# Minibinder swaps against 2-dehydro-3-deoxyphosphogluconate aldolase

The target was 2-dehydro-3-deoxyphosphogluconate aldolase from Bacillota.

Target sequence: MSKDYDAVKELGLCVLHVGINADGDEDAMRIAQEFQDLMGFLPRVGNSSIFSSDLIEIMKKDGPGEKGHIAIGTHDVKAAAEFFEKRGMGLKKETEKYTEDGRLMFVYLDKQIAGFAIHLKLY

Starting binder sequence: RLELDADGRAEFEVTADGREYTMEIQYDPNTPDGAREFQVSFFDPRGRLSAGAAFVLEGDDLILRNTNVSPEQARVARAYILELLR

Backbone model:
Amino acid sequence: MSKDYDAVKELGLCVLHVGINADGDEDAMRIAQEFQDLMGFLPRVGNSSIFSSDLIEIMKKDGPGEKGHIAIGTHDVKAAAEFFEKRGMGLKKETEKYTEDGRLMFVYLDKQIAGFAIHLKLY
Amino acid sequence: RLELDADGRAEFEVTADGREYTMEIQYDPNTPDGAREFQVSFFDPRGRLSAGAAFVLEGDDLILRNTNVSPEQARVARAYILELLR
């Protein structure tokens, strides 16, 4: 039973974006310019980050994870989080965010994998 | 009258610091941090990203949270955002 369980299919998991950690605003701008120049990713400059398309988030400073972060989308963040908790991957409770109707929409997991922080996001 | 499109975006041809830009404004009514944010990007005449800023809307106040723009670029961006809010 357990080896036939496909968490990606059962929880509807997908990668929404990969986070890159920059060393300040000017570094983040340089990285965004490089993605635009070489890959045609159109930038959207926000307060804490720049999105190079919806695929890449460039954190301006203090970005999570030693090497960056991976945003995992799911239709049910609570169900995914419960599944991961049973396997020993807990939540950073202080990072939880909820929709107006009370559904868990965002949370960081409490462990990094290969230097990447991981967050779940409702999509 | 200035309007955001159905995706919350608008583009304007502007001049700042004696240079021409395409200024793109994207409104995000609910960022991951729960903010209402106008995301502004300045593209030079070749279409390359030249500068950018974010304005967070707190009540009736637009708060500049990014200093990647010159003072004139910030003033132009703010003026257009205020017009979009009318």
């Amino acid at each position: 039973m357990s080896k036939d369980y496909d968490a990606v299919k059962e929880l509807g998991l997908c990668v929404l974006h990969v986070g890159i950690n920059a060393d300040g605003d000017e570094d983040a701008m340089r990285i965004a310019q490089e993605f635009q120049d070489l890959m045609g990713f159109l930038p959207r400059v926000g307060n804490s980050s720049i999105f190079s398309s919806d695929l890449i988030e460039i954190m301006k400073k203090d970005g999570p994870g030693e090497k960056g972060h991976i945003a995992i989308g799911t239709h049910d963040v609570k169900a995914a989080a419960e599944f991961f908790e049973k396997r020993g991957m807990g939540l950073k409770k202080e990072t939880e965010k909820y929709t107006e109707d009370g559904r868990l929409m965002f949370v960081y997991l409490d462990k990094q994998i290969a230097g990447f922080a991981i967050h779940l996001k409702l999509y | 009258r200035l309007e955001l499109d159905a995706d919350g975006r608008a583009e304007f041809e502007v001049t700042a610091d004696g240079r021409e830009y395409t200024m793109e404004i994207q409104y995000d009514p609910n960022t991951p941090d729960g903010a209402r944010e106008f995301q502004v990007s300045f593209f030079d005449p070749r279409g390359r990203l030249s500068a950018g800023a974010a304005f967070v809307l707190e009540g009736d106040d637009l708060i500049l949270r990014n200093t990647n723009v010159s003072p004139e670029q910030a003033r132009v961006a703010r003026a257009y955002i205020l017009e979009l809010l009318r």

Nothing was measured in the lab: the structures were predicted, and each effect was judged from the computed interface.

## Trial 1: Asn68→Ile

The binder's loop residue Asn68 rested against target Met29. The swap to isoleucine was favored by the calculation and carried forward. Ile68 kept that contact and also reached Asp25 and Glu26 on the same target helix, so broader packing by the branched side chain probably helped.

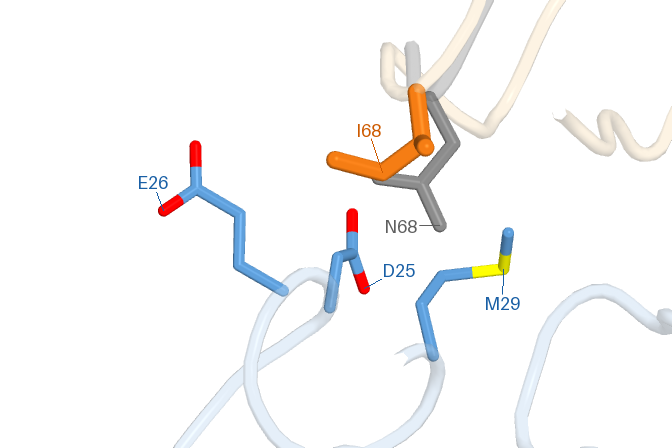
Asn68→Ile, with the old side chain gray, the new one orange, and target Asp25, Glu26 and Met29 blue. Here and below, any dashes link polar atoms that lie close in one sampled model; the text goes by what most predictions agree on, which may be fewer bonds.

## Trial 2: Asn66→Arg

Asn66, in a binder loop, only grazed target Asp25 and Lys60. The calculation disfavored arginine relative to the best design so far. Arg66 formed a salt bridge with target Asp25 but came close to target Lys61, where repulsion may have outweighed the gain.

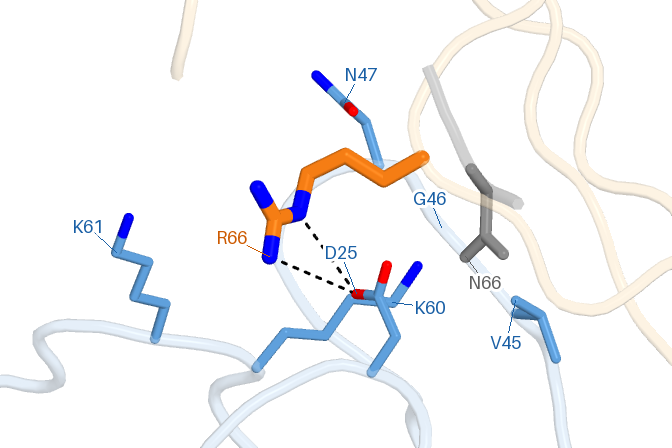
Asn66→Arg beside target Asp25, Lys60 and Lys61.

## Trial 3: Ala54→Ile

On the binder's fourth strand, Ala54 lay against the target loop at Gly46 and Asn47. Isoleucine was strongly disfavored. The binder could no longer be placed confidently, possibly because this close approach to the target backbone left little room beyond a methyl group.

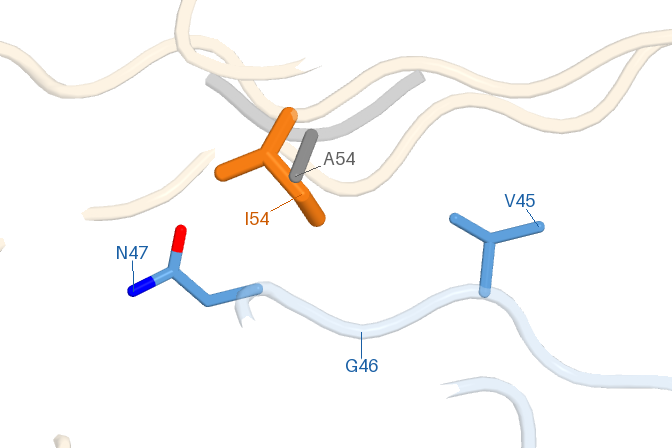
Ala54→Ile with target Val45, Gly46 and Asn47.

## Trial 4: Glu37→Tyr

Glu37, on the binder's third strand, touched target Gly46 and Asn47 and hydrogen-bonded to the latter's backbone. The calculation heavily disfavored tyrosine. No reliable complex emerged; the bulky ring probably could not reproduce the carboxylate's fit against the loop.

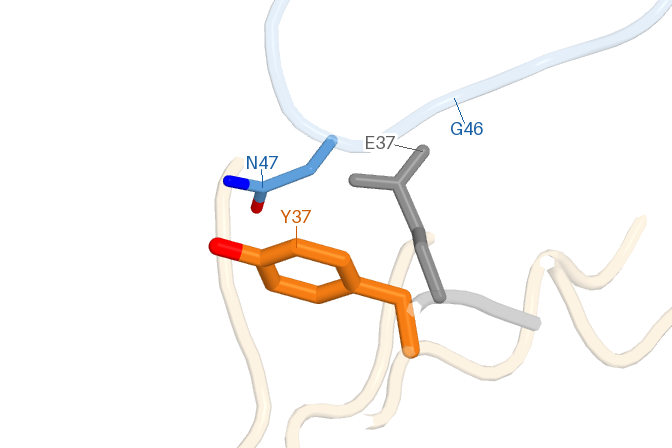
Glu37→Tyr beside target Gly46 and Asn47.

## Trial 5: Gln39→Tyr/Gly52→Val

The binder's third-strand Gln39 lay along target Arg44, Val45 and Gly46, hydrogen-bonding to Arg44, while its fourth-strand Gly52 brushed target Met29 and Val45. Together the swaps were strongly disfavored. The binder's placement became uncertain. Added bulk on neighboring strands may have crowded the interface, though neither swap was isolated.

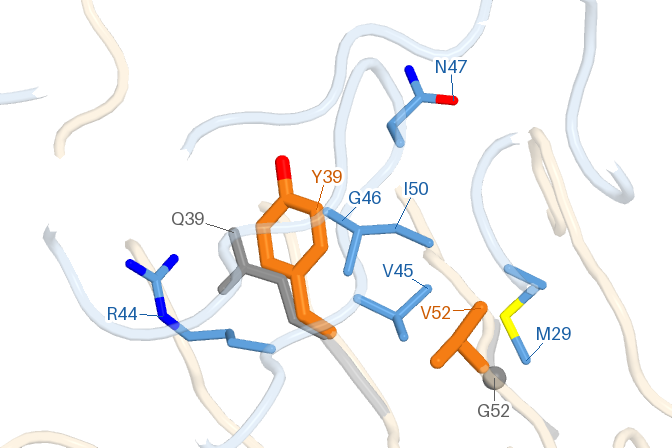
Gln39→Tyr/Gly52→Val laid onto the earlier pose, with target Met29, Arg44, Val45 and Gly46.

## Trial 6: Gly52→Ser

Binder Gly52, in marginal contact with target Met29 and Val45, was now changed alone. Serine was disfavored by the calculation. It made the same faint contacts, but the binder shifted. Binder Gln26 left target Arg44, and binder Pro32 and Asp33 lost their hydrogen bonds to target Lys97 and Ser48. New contacts from binder Arg9 to target Arg44 and binder Asn66 to target Asp25 apparently did not compensate. Even a small side chain here may have disturbed the fit.

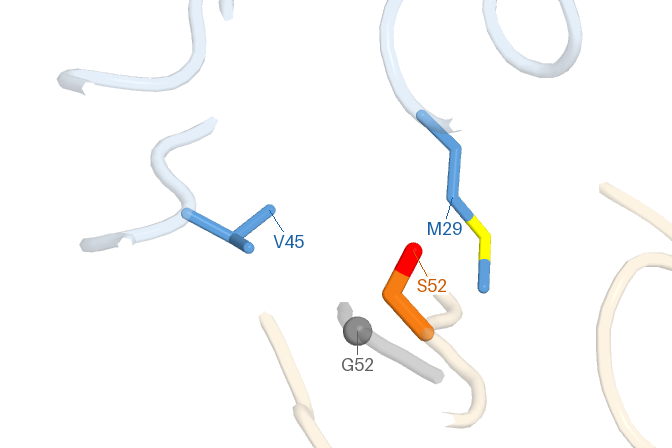
Gly52→Ser with target Met29 and Val45.

## Trial 7: Gly47→Arg/Asn66→Ser

In the binder's loops, the Gly47 backbone hydrogen-bonded to target Gln36, and Asn66 skimmed target Asp25 and Lys60. The calculation disfavored the pair by a wide margin. No dependable contacts remained to explain this. Glycine may have allowed a turn that arginine strained, but the trial could not separate the swaps.

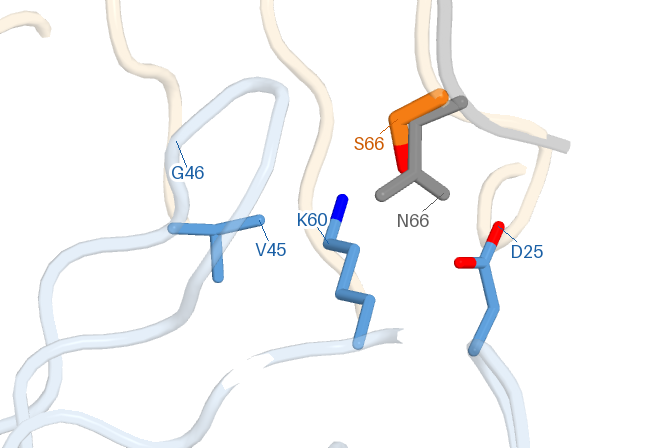
Asn66→Ser with target Asp25, Val45, Gly46 and Lys60.

## Trial 8: Ile68→Asp

Binder Ile68 leaned on target Asp25, Glu26 and Met29. Aspartate was disfavored. Of those contacts it kept only Met29, although binder Asn66 gained a hydrogen bond to the backbone of target Asn47. A negative charge was probably a poor match for this acidic stretch of helix.

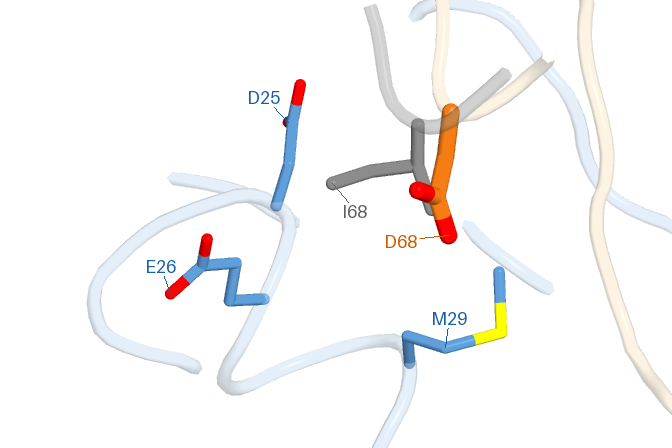
Ile68→Asp beside target Asp25, Glu26 and Met29.

## Trial 9: Glu37→Ala/Phe43→Leu

Along the binder's third strand, Glu37 met target Gly46 and hydrogen-bonded to the Asn47 backbone, while Phe43 covered target Pro43. The combination was heavily disfavored by the calculation. It yielded no trustworthy arrangement. Losing the hydrogen bond, the aromatic ring against proline, or both could have been responsible.

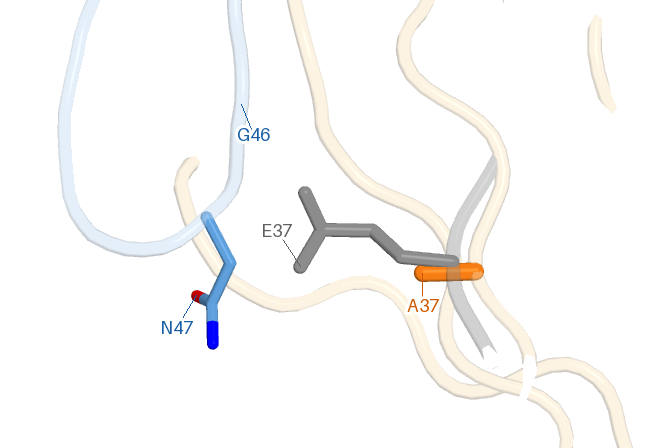
Glu37→Ala laid onto the earlier pose, with target Gly46 and Asn47.

## Trial 10: Leu49→Met

The binder's loop residue Leu49 nestled among target Met29, Gln33, Pro43 and Val45, its backbone hydrogen-bonding to target Gln33 and Gln36. The calculation strongly disfavored methionine. The complex was no longer confidently predicted, suggesting that this site between helix and strand needed leucine's branched shape as well as its hydrophobicity.

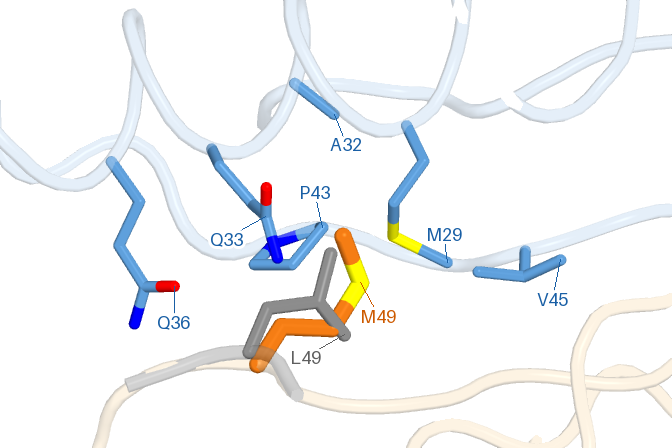
Leu49→Met among target Met29, Gln33, Gln36, Pro43 and Val45.

## Trial 11: Ile68→Thr

Binder Ile68, against target Asp25, Glu26 and Met29, was replaced with threonine. The calculation was essentially indifferent, and isoleucine stayed. Thr68 retained target Asp25 and Met29, while binder Asn66 gained packing on target Asn47 and a hydrogen bond to its backbone. Threonine shares isoleucine's branching near the backbone, which may have preserved enough of the fit.

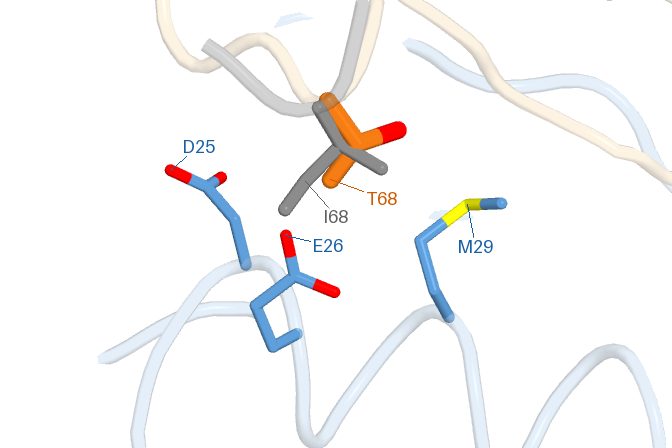
Ile68→Thr with target Asp25, Glu26 and Met29.

## Trial 12: Gly47→Ala/Leu49→Met

Both binder loop residues hydrogen-bonded through their backbones to target Gln36, and Leu49 also sat among target Met29, Gln33, Pro43 and Val45. The double swap was strongly disfavored, leaving the binder without a reliable position. Methionine alone had done the same, so the effect of Ala47 remained unknown.

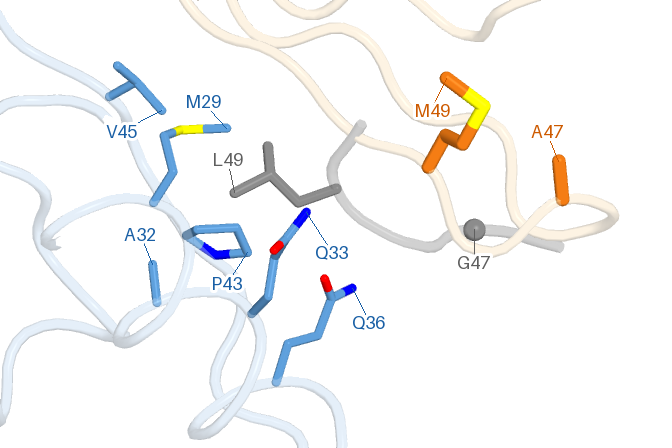
Gly47→Ala/Leu49→Met laid onto the earlier pose, with target Met29, Gln33, Gln36 and Pro43.

## Trial 13: Pro32→Asp

Pro32, in a binder loop, hydrogen-bonded through its backbone to target Lys97. The calculation favored aspartate, which joined Ile68 in the best design so far. Asp32 kept that bond, packed against target Phe106 and formed a salt bridge with target Lys121; binder Val56 also reached target Asn47. The extra packing and an acidic group near lysines plausibly outweighed the like charge of nearby target Glu57.

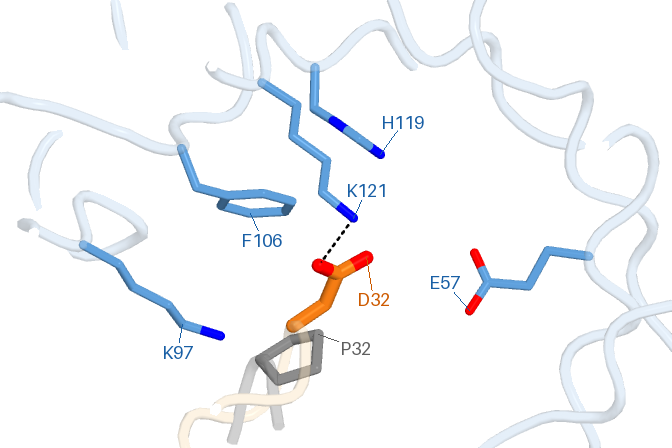
Pro32→Asp with target Glu57, Lys97, Phe106 and Lys121.

## Trial 14: Asp33→Glu

Next along the binder loop, Asp33 hydrogen-bonded to target Ser48. Glutamate was neither favored nor disfavored, and was not kept. Glu33 lost the bond and only brushed target Ser48 and Lys97, suggesting that the bond contributed little.

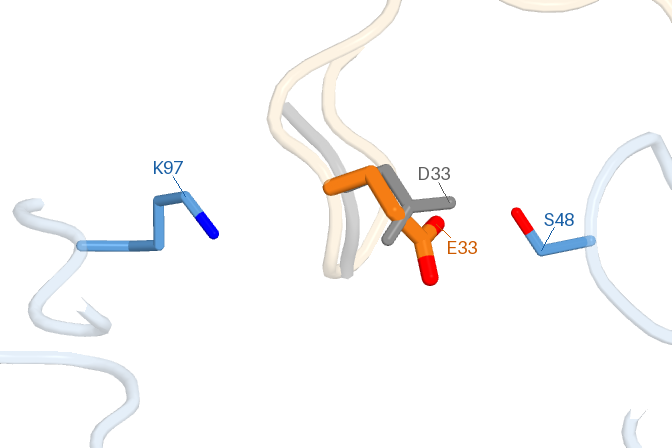
Asp33→Glu beside target Ser48 and Lys97.

## Trial 15: Gln39→Leu/Ala54→Gln

Binder Gln39 hydrogen-bonded to target Arg44 and, with binder Ala54, covered the target stretch from Arg44 to Asn47. The calculation heavily disfavored these swaps and gave no confident placement. Crowding at position 54 would fit the earlier isoleucine result, but losing the polar group at 39 could also have mattered.

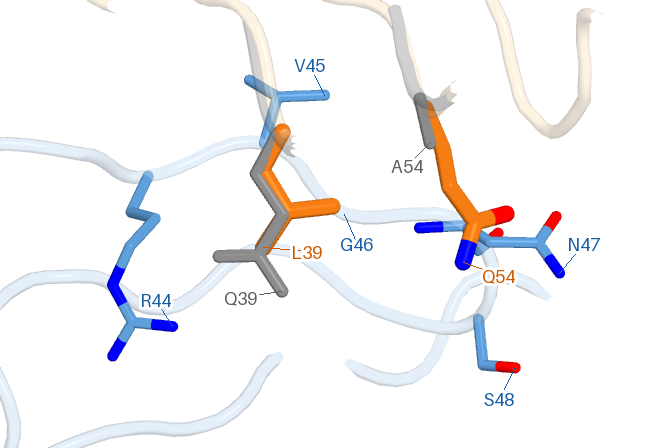
Gln39→Leu/Ala54→Gln laid onto the earlier pose, with target Arg44 through Ser48.

## Trial 16: Ser41→Thr/Asn66→Ser

Ser41, on the binder's third strand, hydrogen-bonded to the backbone of target Val45, and binder Asn66 now made a backbone hydrogen bond to target Lys60. The pair was strongly favored by the calculation, and both swaps were carried forward.

Thr41 kept its bond and added packing against target Pro43, whereas Ser66 hardly met target Lys60. Binder Leu49 traded target Val45 for Ala32, and binder Val56 left target Asn47. Threonine's extra methyl group offered a plausible explanation, but neither swap was tested alone. Ser66's presence here also pointed to Arg47 as the likelier problem in trial 7.

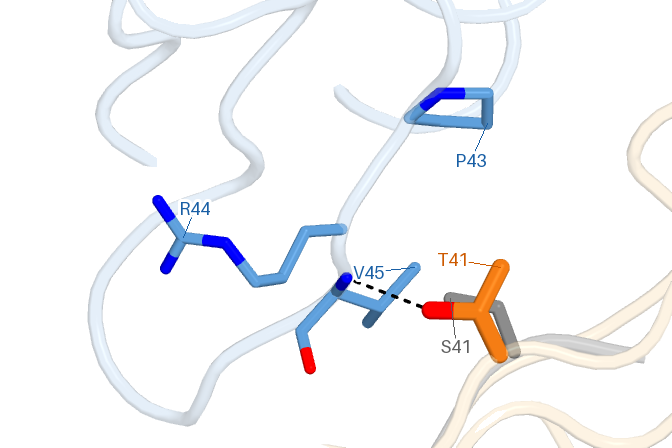
Ser41→Thr with target Pro43, Arg44 and Val45.

## Trial 17: Asp32→Glu

Binder Asp32 touched target Phe106 and paired with target Lys121, close to target Glu57. Glutamate came out about even, so aspartate remained. Glu32 lost the salt bridge but kept the Phe106 contact, stayed near Glu57 and made a backbone hydrogen bond to target Lys97. That particular salt bridge therefore seemed replaceable.

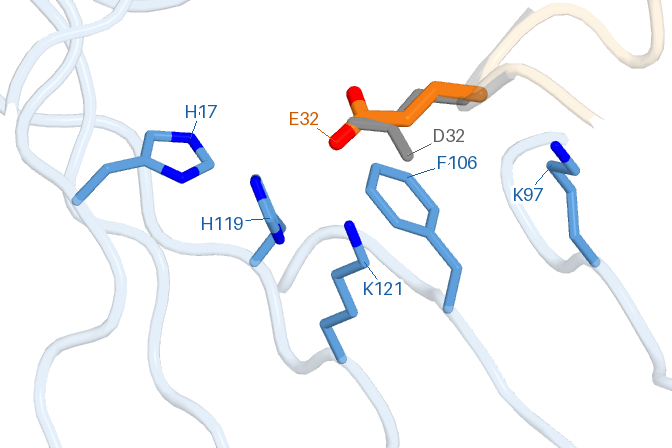
Asp32→Glu with target Lys97, Phe106 and Lys121.

## Trial 18: Asn30→Leu/Gln39→Asp

The binder's loop residue Asn30 grazed target Tyr98 and Met105, while its Gln39 hydrogen-bonded to target Arg44. The calculation showed no clear preference, and neither swap was adopted. Leu30 settled against target Thr99 and Met105; Asp39 kept the packing along target Arg44 to Gly46 and formed a salt bridge with Arg44. The contacts did not explain the lack of gain, and opposing effects may have canceled.

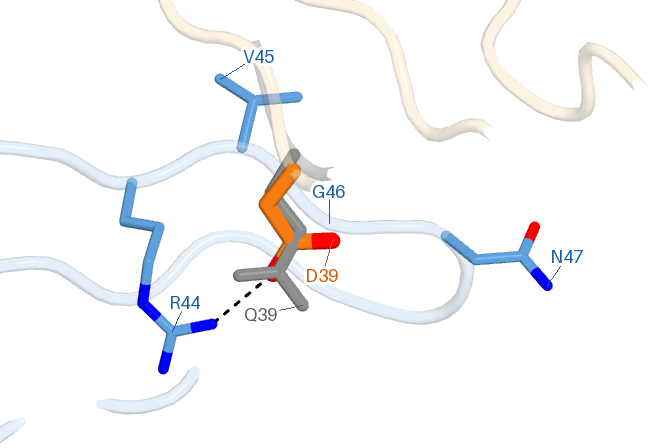
Gln39→Asp beside target Arg44 through Asn47.

## Trial 19: Leu49→Lys

Binder Leu49 lay among target Met29, Ala32, Gln33 and Pro43, with backbone hydrogen bonds to target Gln33 and Gln36. Lysine was strongly disfavored by the calculation. No reliable complex was predicted, probably because a charged, unbranched chain suited this largely nonpolar site poorly.

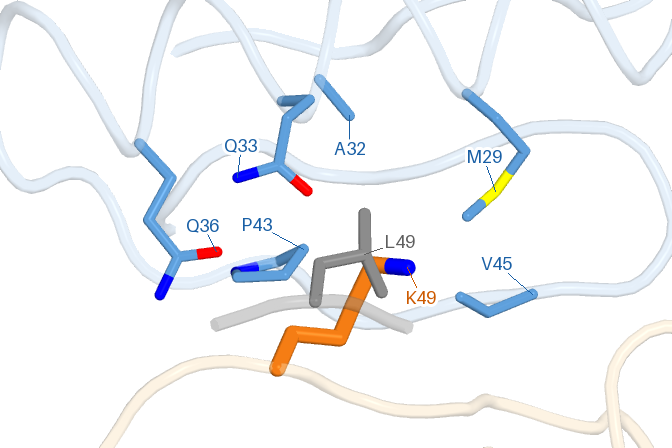
Leu49→Lys among target Met29, Ala32, Gln33 and Pro43.

## The final design

The overall best came from trial 16 and carried Pro32→Asp/Ser41→Thr/Asn66→Ser/Asn68→Ile. The calculation strongly favored it over the start, and its interface was predicted with confidence.

Final binder sequence: RLELDADGRAEFEVTADGREYTMEIQYDPNTDDGAREFQVTFFDPRGRLSAGAAFVLEGDDLILRSTIVSPEQARVARAYILELLR

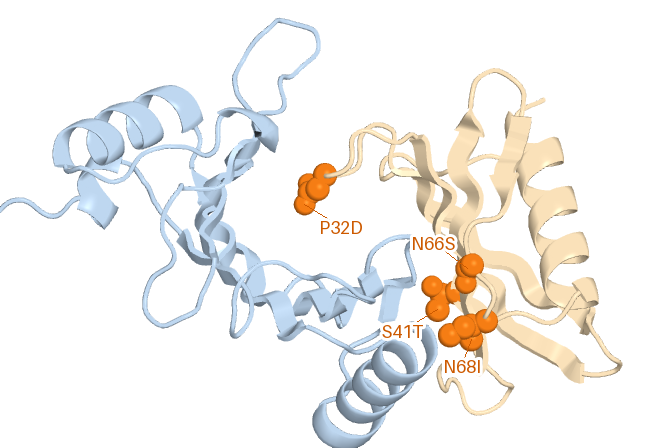
The final complex, with the target pale blue, the binder pale orange and side chains that differ from the start as orange spheres.

## What the predictions favored against this target

The modelled interface centered on the target's strand and loop from Pro43 to Asn47. Facing it, the predictions favored keeping binder Glu37 to hydrogen-bond with the loop backbone, and a polar partner for target Arg44 at binder position 39: glutamine, or aspartate as tested alongside Leu30. Binder Thr41, favored together with Ser66, combined a hydrogen bond to the target backbone with packing on target Pro43. Binder Phe43 also covered that proline, though it was never changed alone. Binder Gly52 and Ala54 were best left small.

Against the target helix, the predictions favored leucine at binder position 49, where neither methionine nor lysine substituted. Keeping binder Gly47 looked prudent, on the evidence of paired swaps only. The edges allowed more choice: a branched isoleucine or threonine at binder position 68, and either acidic residue at binder position 32, reaching target Phe106 near the target's lysines.

The changes to avoid, by these predictions, were added bulk on the binder's central strands, reshaping Leu49, aspartate at binder position 68 beside target Asp25 and Glu26, and arginine at binder position 66 near target Lys61.